The binder covered a mostly helical surface of RecX, a regulatory protein from Gammaproteobacteria. Arginines and lysines crowded this surface, with a few aromatic and acidic side chains among them. Every structure and binding effect described here was computed, and none was measured.

Target sequence: MAKRETGCQTESEVYATAVGLLARREHSQRELETKLKTRGVMPELIESVLNRLVDERLQSDERFAEAYLRQRSGKGYGPRRIVAELRERGVDDALVSAQFREAVAQGEIDWYERAASVYSKKFGDRPIEDMKERAKRMRFLQYRGFDHDHIAVVLEGE

Starting binder, 65 residues: QEEEDEFWSDEAQNEFFVEMMKEEMAAAAKEKEDGDEDDDDFEFSIEELLKLFLKFFREDLADEQ

The two are predicted to dock like this:
Amino acid sequence: MAKRETGCQTESEVYATAVGLLARREHSQRELETKLKTRGVMPELIESVLNRLVDERLQSDERFAEAYLRQRSGKGYGPRRIVAELRERGVDDALVSAQFREAVAQGEIDWYERAASVYSKKFGDRPIEDMKERAKRMRFLQYRGFDHDHIAVVLEGE
Amino acid sequence: QEEEDEFWSDEAQNEFFVEMMKEEMAAAAKEKEDGDEDDDDFEFSIEELLKLFLKFFREDLADEQ
């Protein structure tokens, strides 16, 4: 039942596993910790391996947050949802805020344009005919994680 | 705006949530089936989607009024 066998995994094997995960994509520190725990790795060994990965710059919450923001925003998710997702994965609030500000400042993301794109893809050019339809479209954009300001502009610009 | 919220019963909100979850799960499955699934994609669970729904539909509905 327990996954704490002393001969189950060595530090070298755990390190190789983690490097393999990172080779596929960026991971947050919490994400790697959770995946290693699920594999039955003891907490002390997880900590040792994670410290090594951070020291070697193979793991970076900063790179993870940047990659995560780029991919999720490209899939049509808004800032409130992505912030919540990054927090769940253990990324520090200050780092999250910095990544969002940098993406907007560098012109990589315009949240108003993203909300309009998501709206157009979902609803096309069909006019809003009653208040129930308007509420449905607002709820959809809220679920996607856009702020009230973004939603207001999109619905008025229709 | 307030009347829109008043017309949304718990059943209607739950049905909307279920459809949104189905769409996200179907999109993820389609990417995997098409071989467009790329090892870079971030993992999500049904539990995480439920947490997001409660955050943005139930809590935000009350706060965003």

Each design was made from the parent, the best binder up to that point, and compared with it. Throughout, edited residues belong to the binder, and the residues they touched belong to the target.

The first design combined F16W, E24W and F56Y. F16 had rested on K136, R139 and F140, and F56 on R80 and R81. E24 had formed a salt bridge with R81 and a hydrogen bond to Y143, and touched Y77. The set was likely a setback for predicted binding. No reliable pose emerged, perhaps because a bulky indole could not replace the polar bonds of E24.

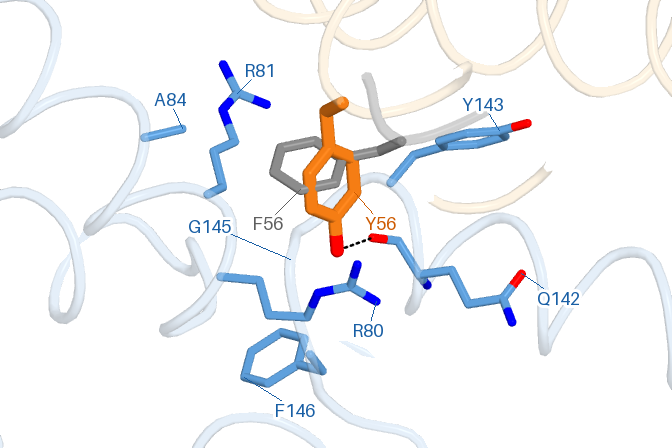
F56Y near target R80, R81 and Y143, with the old side chain gray, the new one orange and target residues blue. In every panel, a dashed line is a polar contact in that particular model; only those that persist from model to model count as bonds in the text.

Next came D40E, L61A and E64R. D40 had lain against R25, while L61 and E64 only grazed R139 and Q142, respectively. These edits left predicted binding about the same, and the parent stayed. E40 touched R24, A61 had no lasting partner, and R64 sat near the like-charged R139. These positions probably contributed little in this pose.

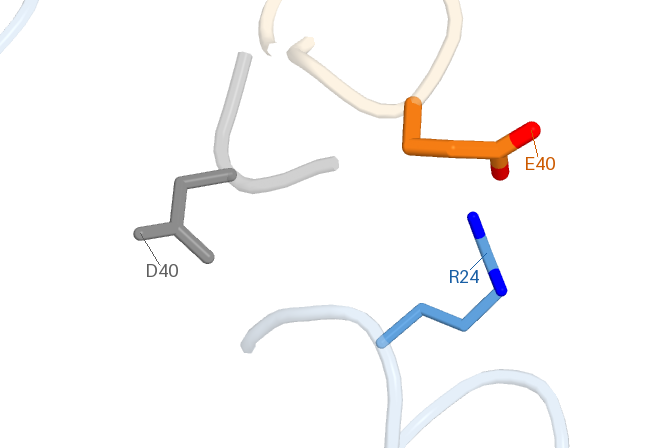
D40E beside target R24.

F44D and F57M replaced two rings: F44 had nestled among Y68, R72, E85 and R89, and F57 against Y143. The variant looked like a worse predicted binder than the parent. Its placement was uncertain. An aspartate near the target's E85 may have been repelled, or the ring at 57 missed.

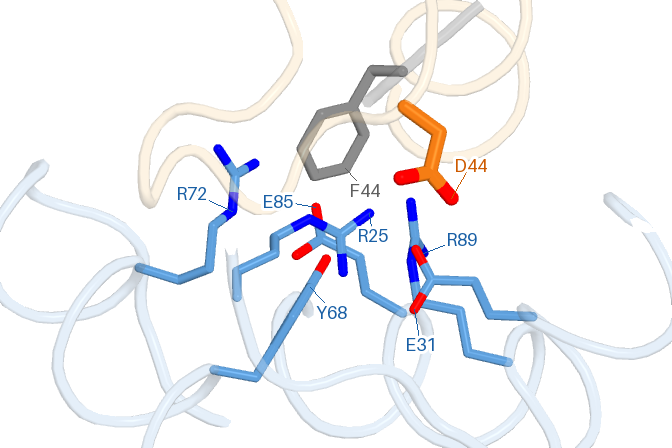
F44D among target Y68, R72, E85 and R89.

Another design joined F17M, F44Q and E48I. F17 had no regular partner, F44 occupied the site just described, and E48 paired with R89. Think of this set as a predicted upgrade, and it became the parent. Q44 hydrogen-bonded to R89, I48 lay against E88 and R89, and M17 stayed free. The pose shifted: binder F42 left R25, F64 and Y68, while binder D38 and D40 gained salt bridges to K35 and R39, respectively. That rearrangement may explain the gain, though no single edit could be credited.

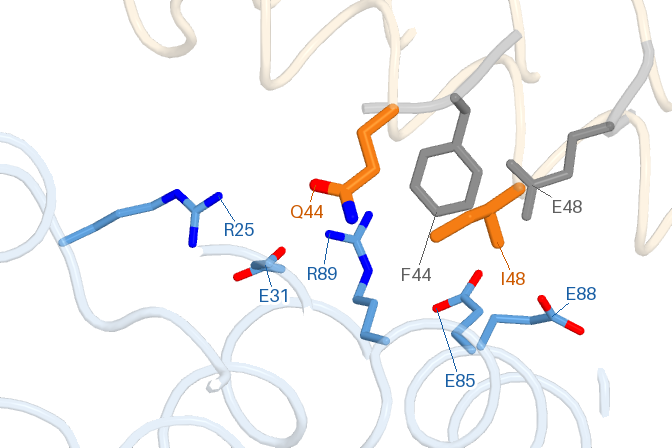
F44Q and E48I near target E85, E88 and R89.

E4K, D41E and Q44H followed. E4 had no stable contact, D41 bridged R25 and K35, and Q44 bonded to R89. The combination was likely a large setback in the prediction. No dependable pose was found. Altered polar geometry at 41 and 44, or an added positive charge facing a basic target, could have been responsible.

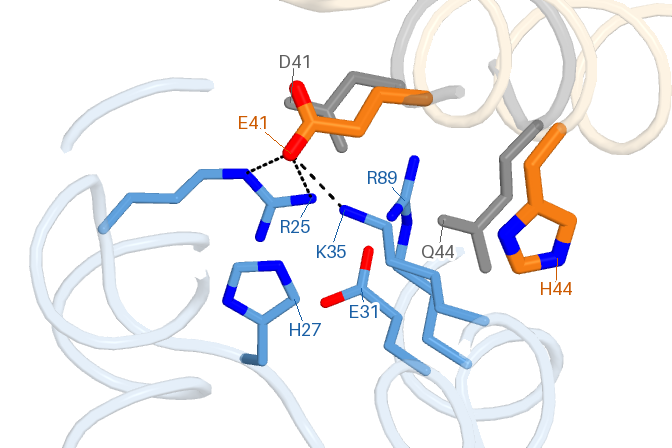
D41E and Q44H near target R25, K35 and R89.

Consider F7A, F16M and L49W. F7 had touched K136, F16 had covered K136, R139 and F140, and L49 had brushed R81. Together they badly hurt predicted binding. W49 reached R80, R81, A84, Y143 and G145, but A7 lost contact and M16 kept only K136. The binder moved, losing its links from D38 and D40 to K35 and R39. The new tryptophan contacts apparently did not repay those losses.

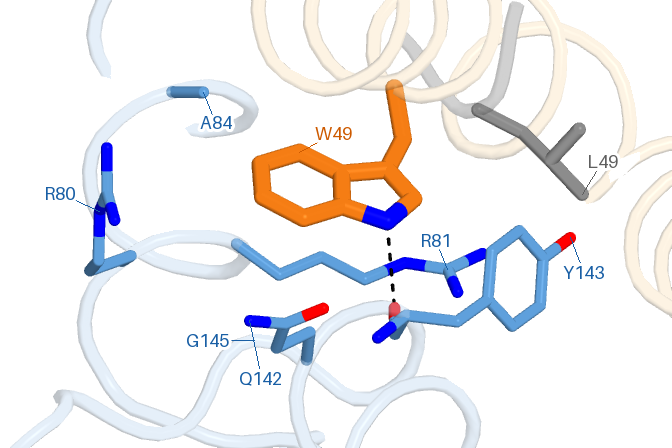
L49W among target R80, R81, A84 and Y143.

In the design with E4L, M20E and E24D, E4 had been free, M20 had leaned on F140 and Y143, and E24 had engaged Y77, R81 and Y143. This variant looked weaker than the parent in the prediction. L4 stayed free, D24 kept the same partners, and E20 added a salt bridge to K122. The contacts did not explain the decline, though holding a charge against two aromatic rings at 20 may have been costly.

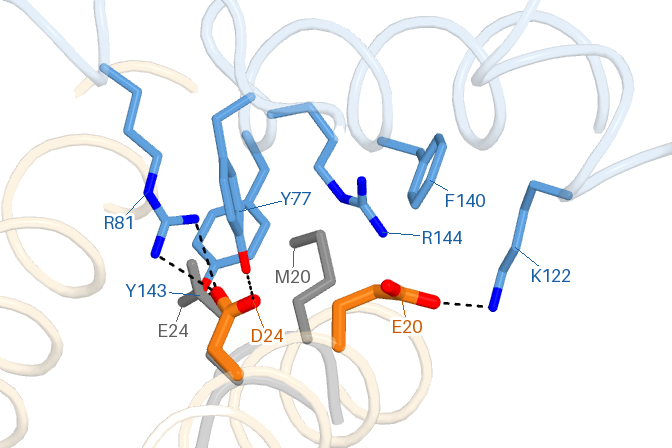
E24D and M20E near target Y77, R81, K122, F140 and Y143.

D40E returned, now with D41S. D40 had engaged K35 and R39, and D41 had bridged R25 and K35. This pair counted as an upgrade to predicted binding and was carried forward. E40 kept its partners, S41 hydrogen-bonded to R25 and K35, and binder E37 gained a salt bridge to R25. A neutral serine may have eased crowding among the binder's acids.

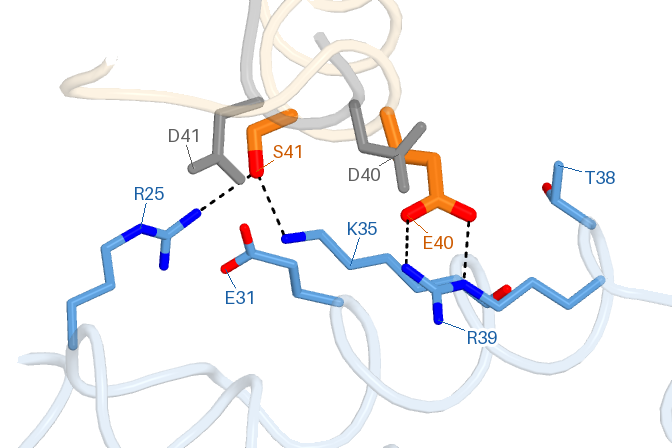
D40E and D41S near target R25, K35 and R39.

S9E and E24S changed a loop serine with no consistent partner and the glutamate that held Y77, R81 and Y143. They were likely a severe setback for modelled binding. The complex could not be placed with confidence. Serine has neither the charge nor the reach of an acid, which suggested that R81 needed one at 24.

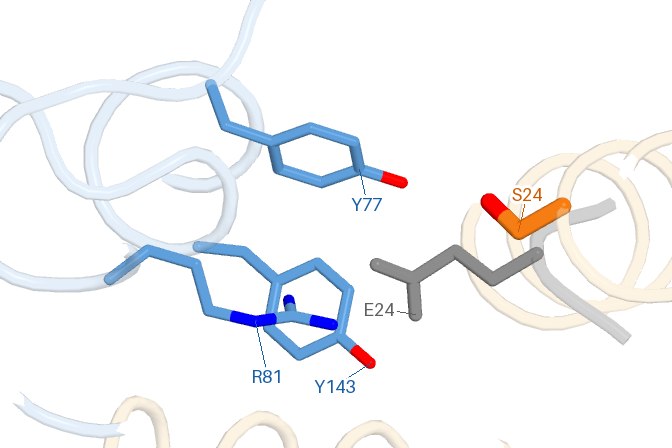
E24S near target Y77, R81 and Y143.

Now take W8L and E37M, both in loops. W8 had rested on K132, and E37 had paired with R25. The edits sharply hurt predicted binding. With no trustworthy pose, the loss of the broad ring and the loss of the salt bridge were both plausible causes.

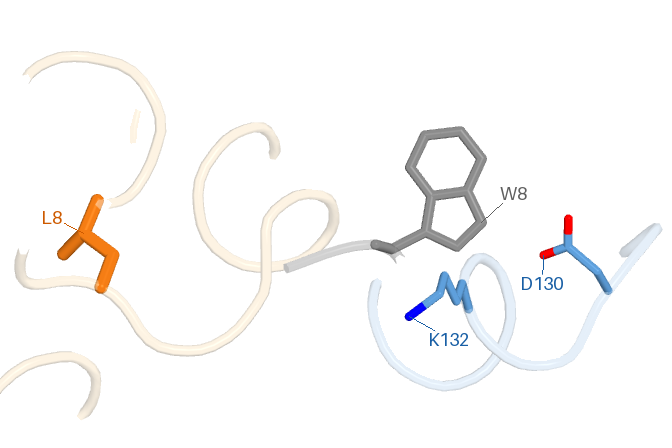
W8L near target D130 and K132.

E6N, D38E and F53M came together. E6 had no fixed partner, D38 had paired with K35, and F53 had lain against Y143. The variant looked like a far worse predicted binder than the parent. Its pose was unresolved. D38E kept the charge, so the acid's length or the missing ring at 53 may have mattered.

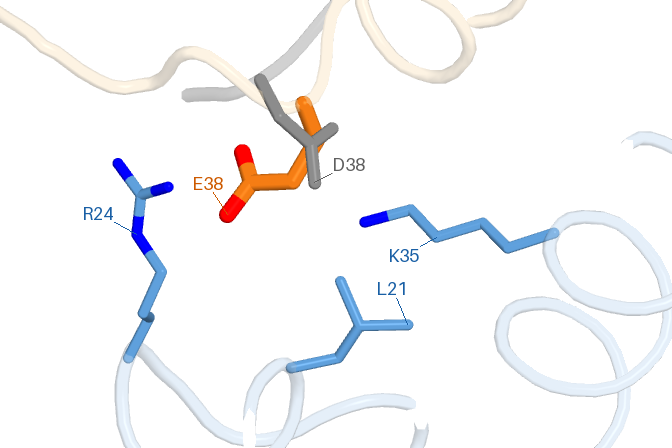
D38E near target L21, R24 and K35.

F56V and D60N altered a ring that covered Q142 and Y143 and an acid paired with R139. Think of them as a downgrade to computed binding. V56 lost steady contact, and N60 only skimmed R139. Valine was probably too short to replace the ring, and asparagine offered R139 little.

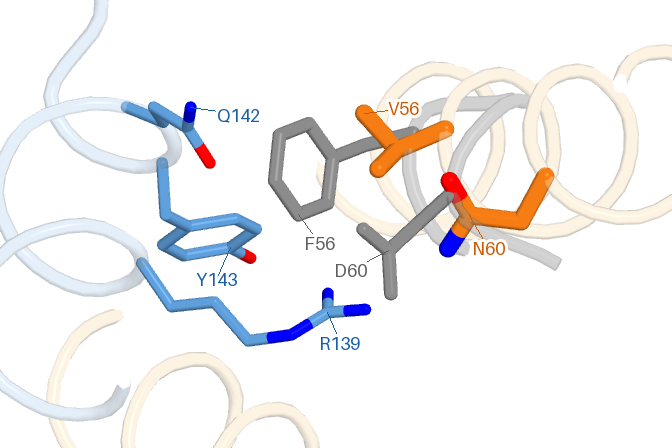
F56V and D60N near target R139, Q142 and Y143.

E24D was then combined with S45N and D60L. E24 had held Y77, R81 and Y143, S45 had hydrogen-bonded to R89, and D60 had paired with R139. The set was likely an improvement in predicted binding, and it became the parent. D24 kept R81 and Y143, N45 kept R89, and L60 lay against R139. Binder E19 and E31 gained salt bridges to K122 and R72, respectively. Leucine may have suited the arginine's hydrocarbon stem, although no edit was tested alone.

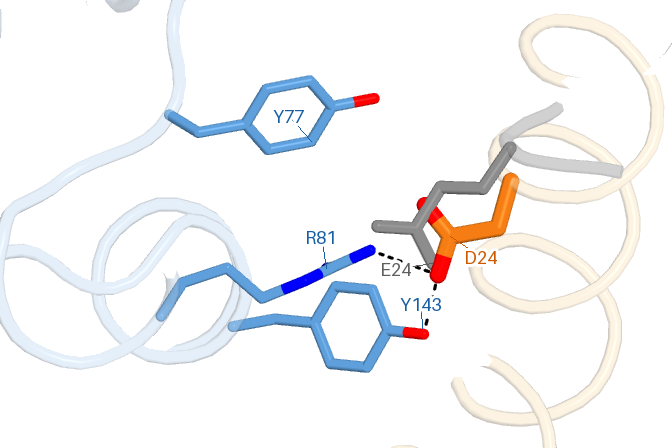
E24D near target Y77, R81 and Y143.

Turn to E31D and E64Q. E31 had bridged R72 and K75, while E64 had no settled contact. The edits made little difference to predicted binding, so the parent stayed. D31 kept only K75, and Q64 remained free. One salt bridge apparently sufficed here.

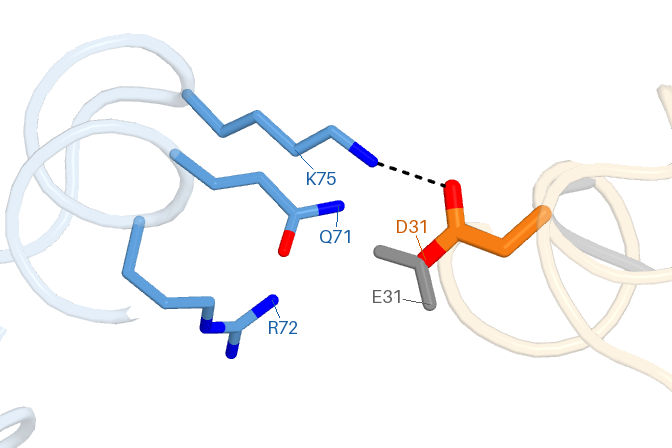
E31D near target Q71, R72 and K75.

F16E, S41D and D63E each introduced an acidic side chain. F16 had covered R139 and F140, S41 had bonded to R25 and K35, and D63 had been free. The variant looked like a poorer binder than the parent in the model. E16 paired with R139 but left F140, D41 bridged R25 and K35, and E63 touched nothing consistently. Binder W8, E19 and E37 lost contacts. Extra salt bridges evidently did not guarantee a gain, and the ring at 16 was probably missed.

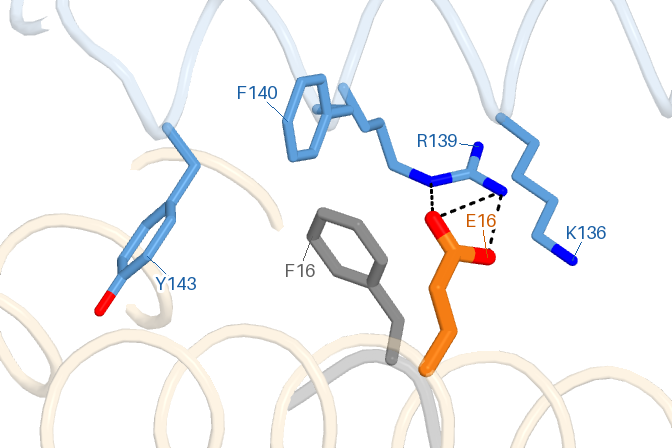
F16E near target K136, R139 and F140.

M21Y, E31K and L49T changed two residues without regular partners, along with the acid that bridged R72 and K75. They amounted to a large downgrade in predicted binding. Y21 just reached Y143, T49 stayed free, and K31 merely grazed Q71. Reversing the charge beside two basic residues was the likeliest cause.

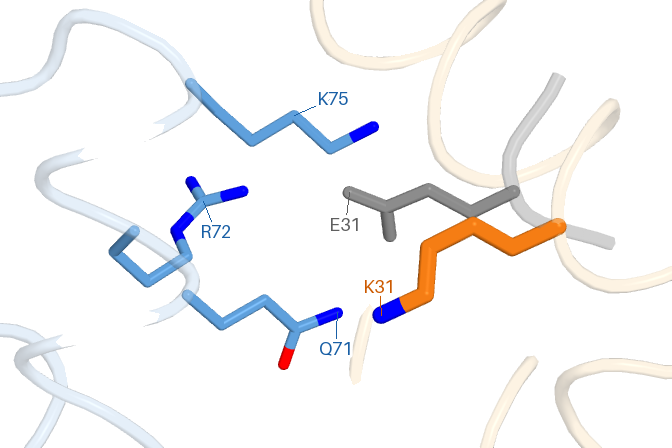
E31K near target Q71, R72 and K75.

The best design overall carried F17M, E24D, D40E, D41S, F44Q, S45N, E48I and D60L. It was predicted to bind far better than the starting binder, and its interface was modelled with confidence.

Final binder: QEEEDEFWSDEAQNEFMVEMMKEDMAAAAKEKEDGDEDDESFEQNIEILLKLFLKFFRELLADEQ

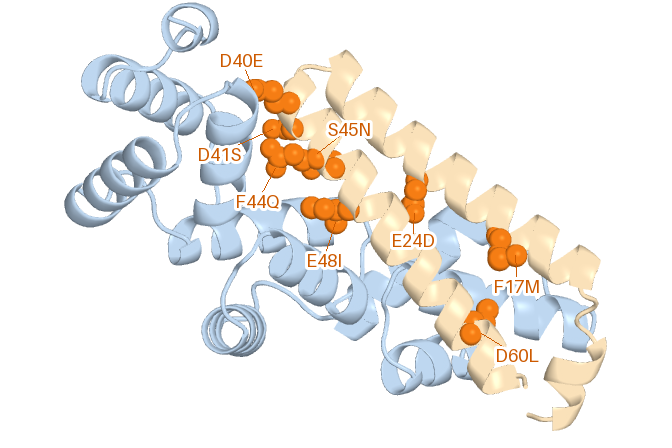
The whole final complex, with the target pale blue, the binder pale orange and the side chains that differ from the start as orange spheres.

Since edits always came in groups, the lessons for single positions remained inferences. The predictions favored acids facing the target's basic residues: binder position 24 at R81, 31 at K75, and 37, 38 and 40 at R25, K35 and R39. They favored neutral polar side chains at 41, 44 and 45, with the last bonding to R89. Hydrophobic side chains carried the rest: binder W8 and F16 around R139, M20, F53, F56 and F57 around Y143, and I48 and L60 along charged target side chains. The predictions argued against shrinking those rings, removing the acid at 24, placing a positive charge at 31, or trading hydrophobic contacts for more salt bridges.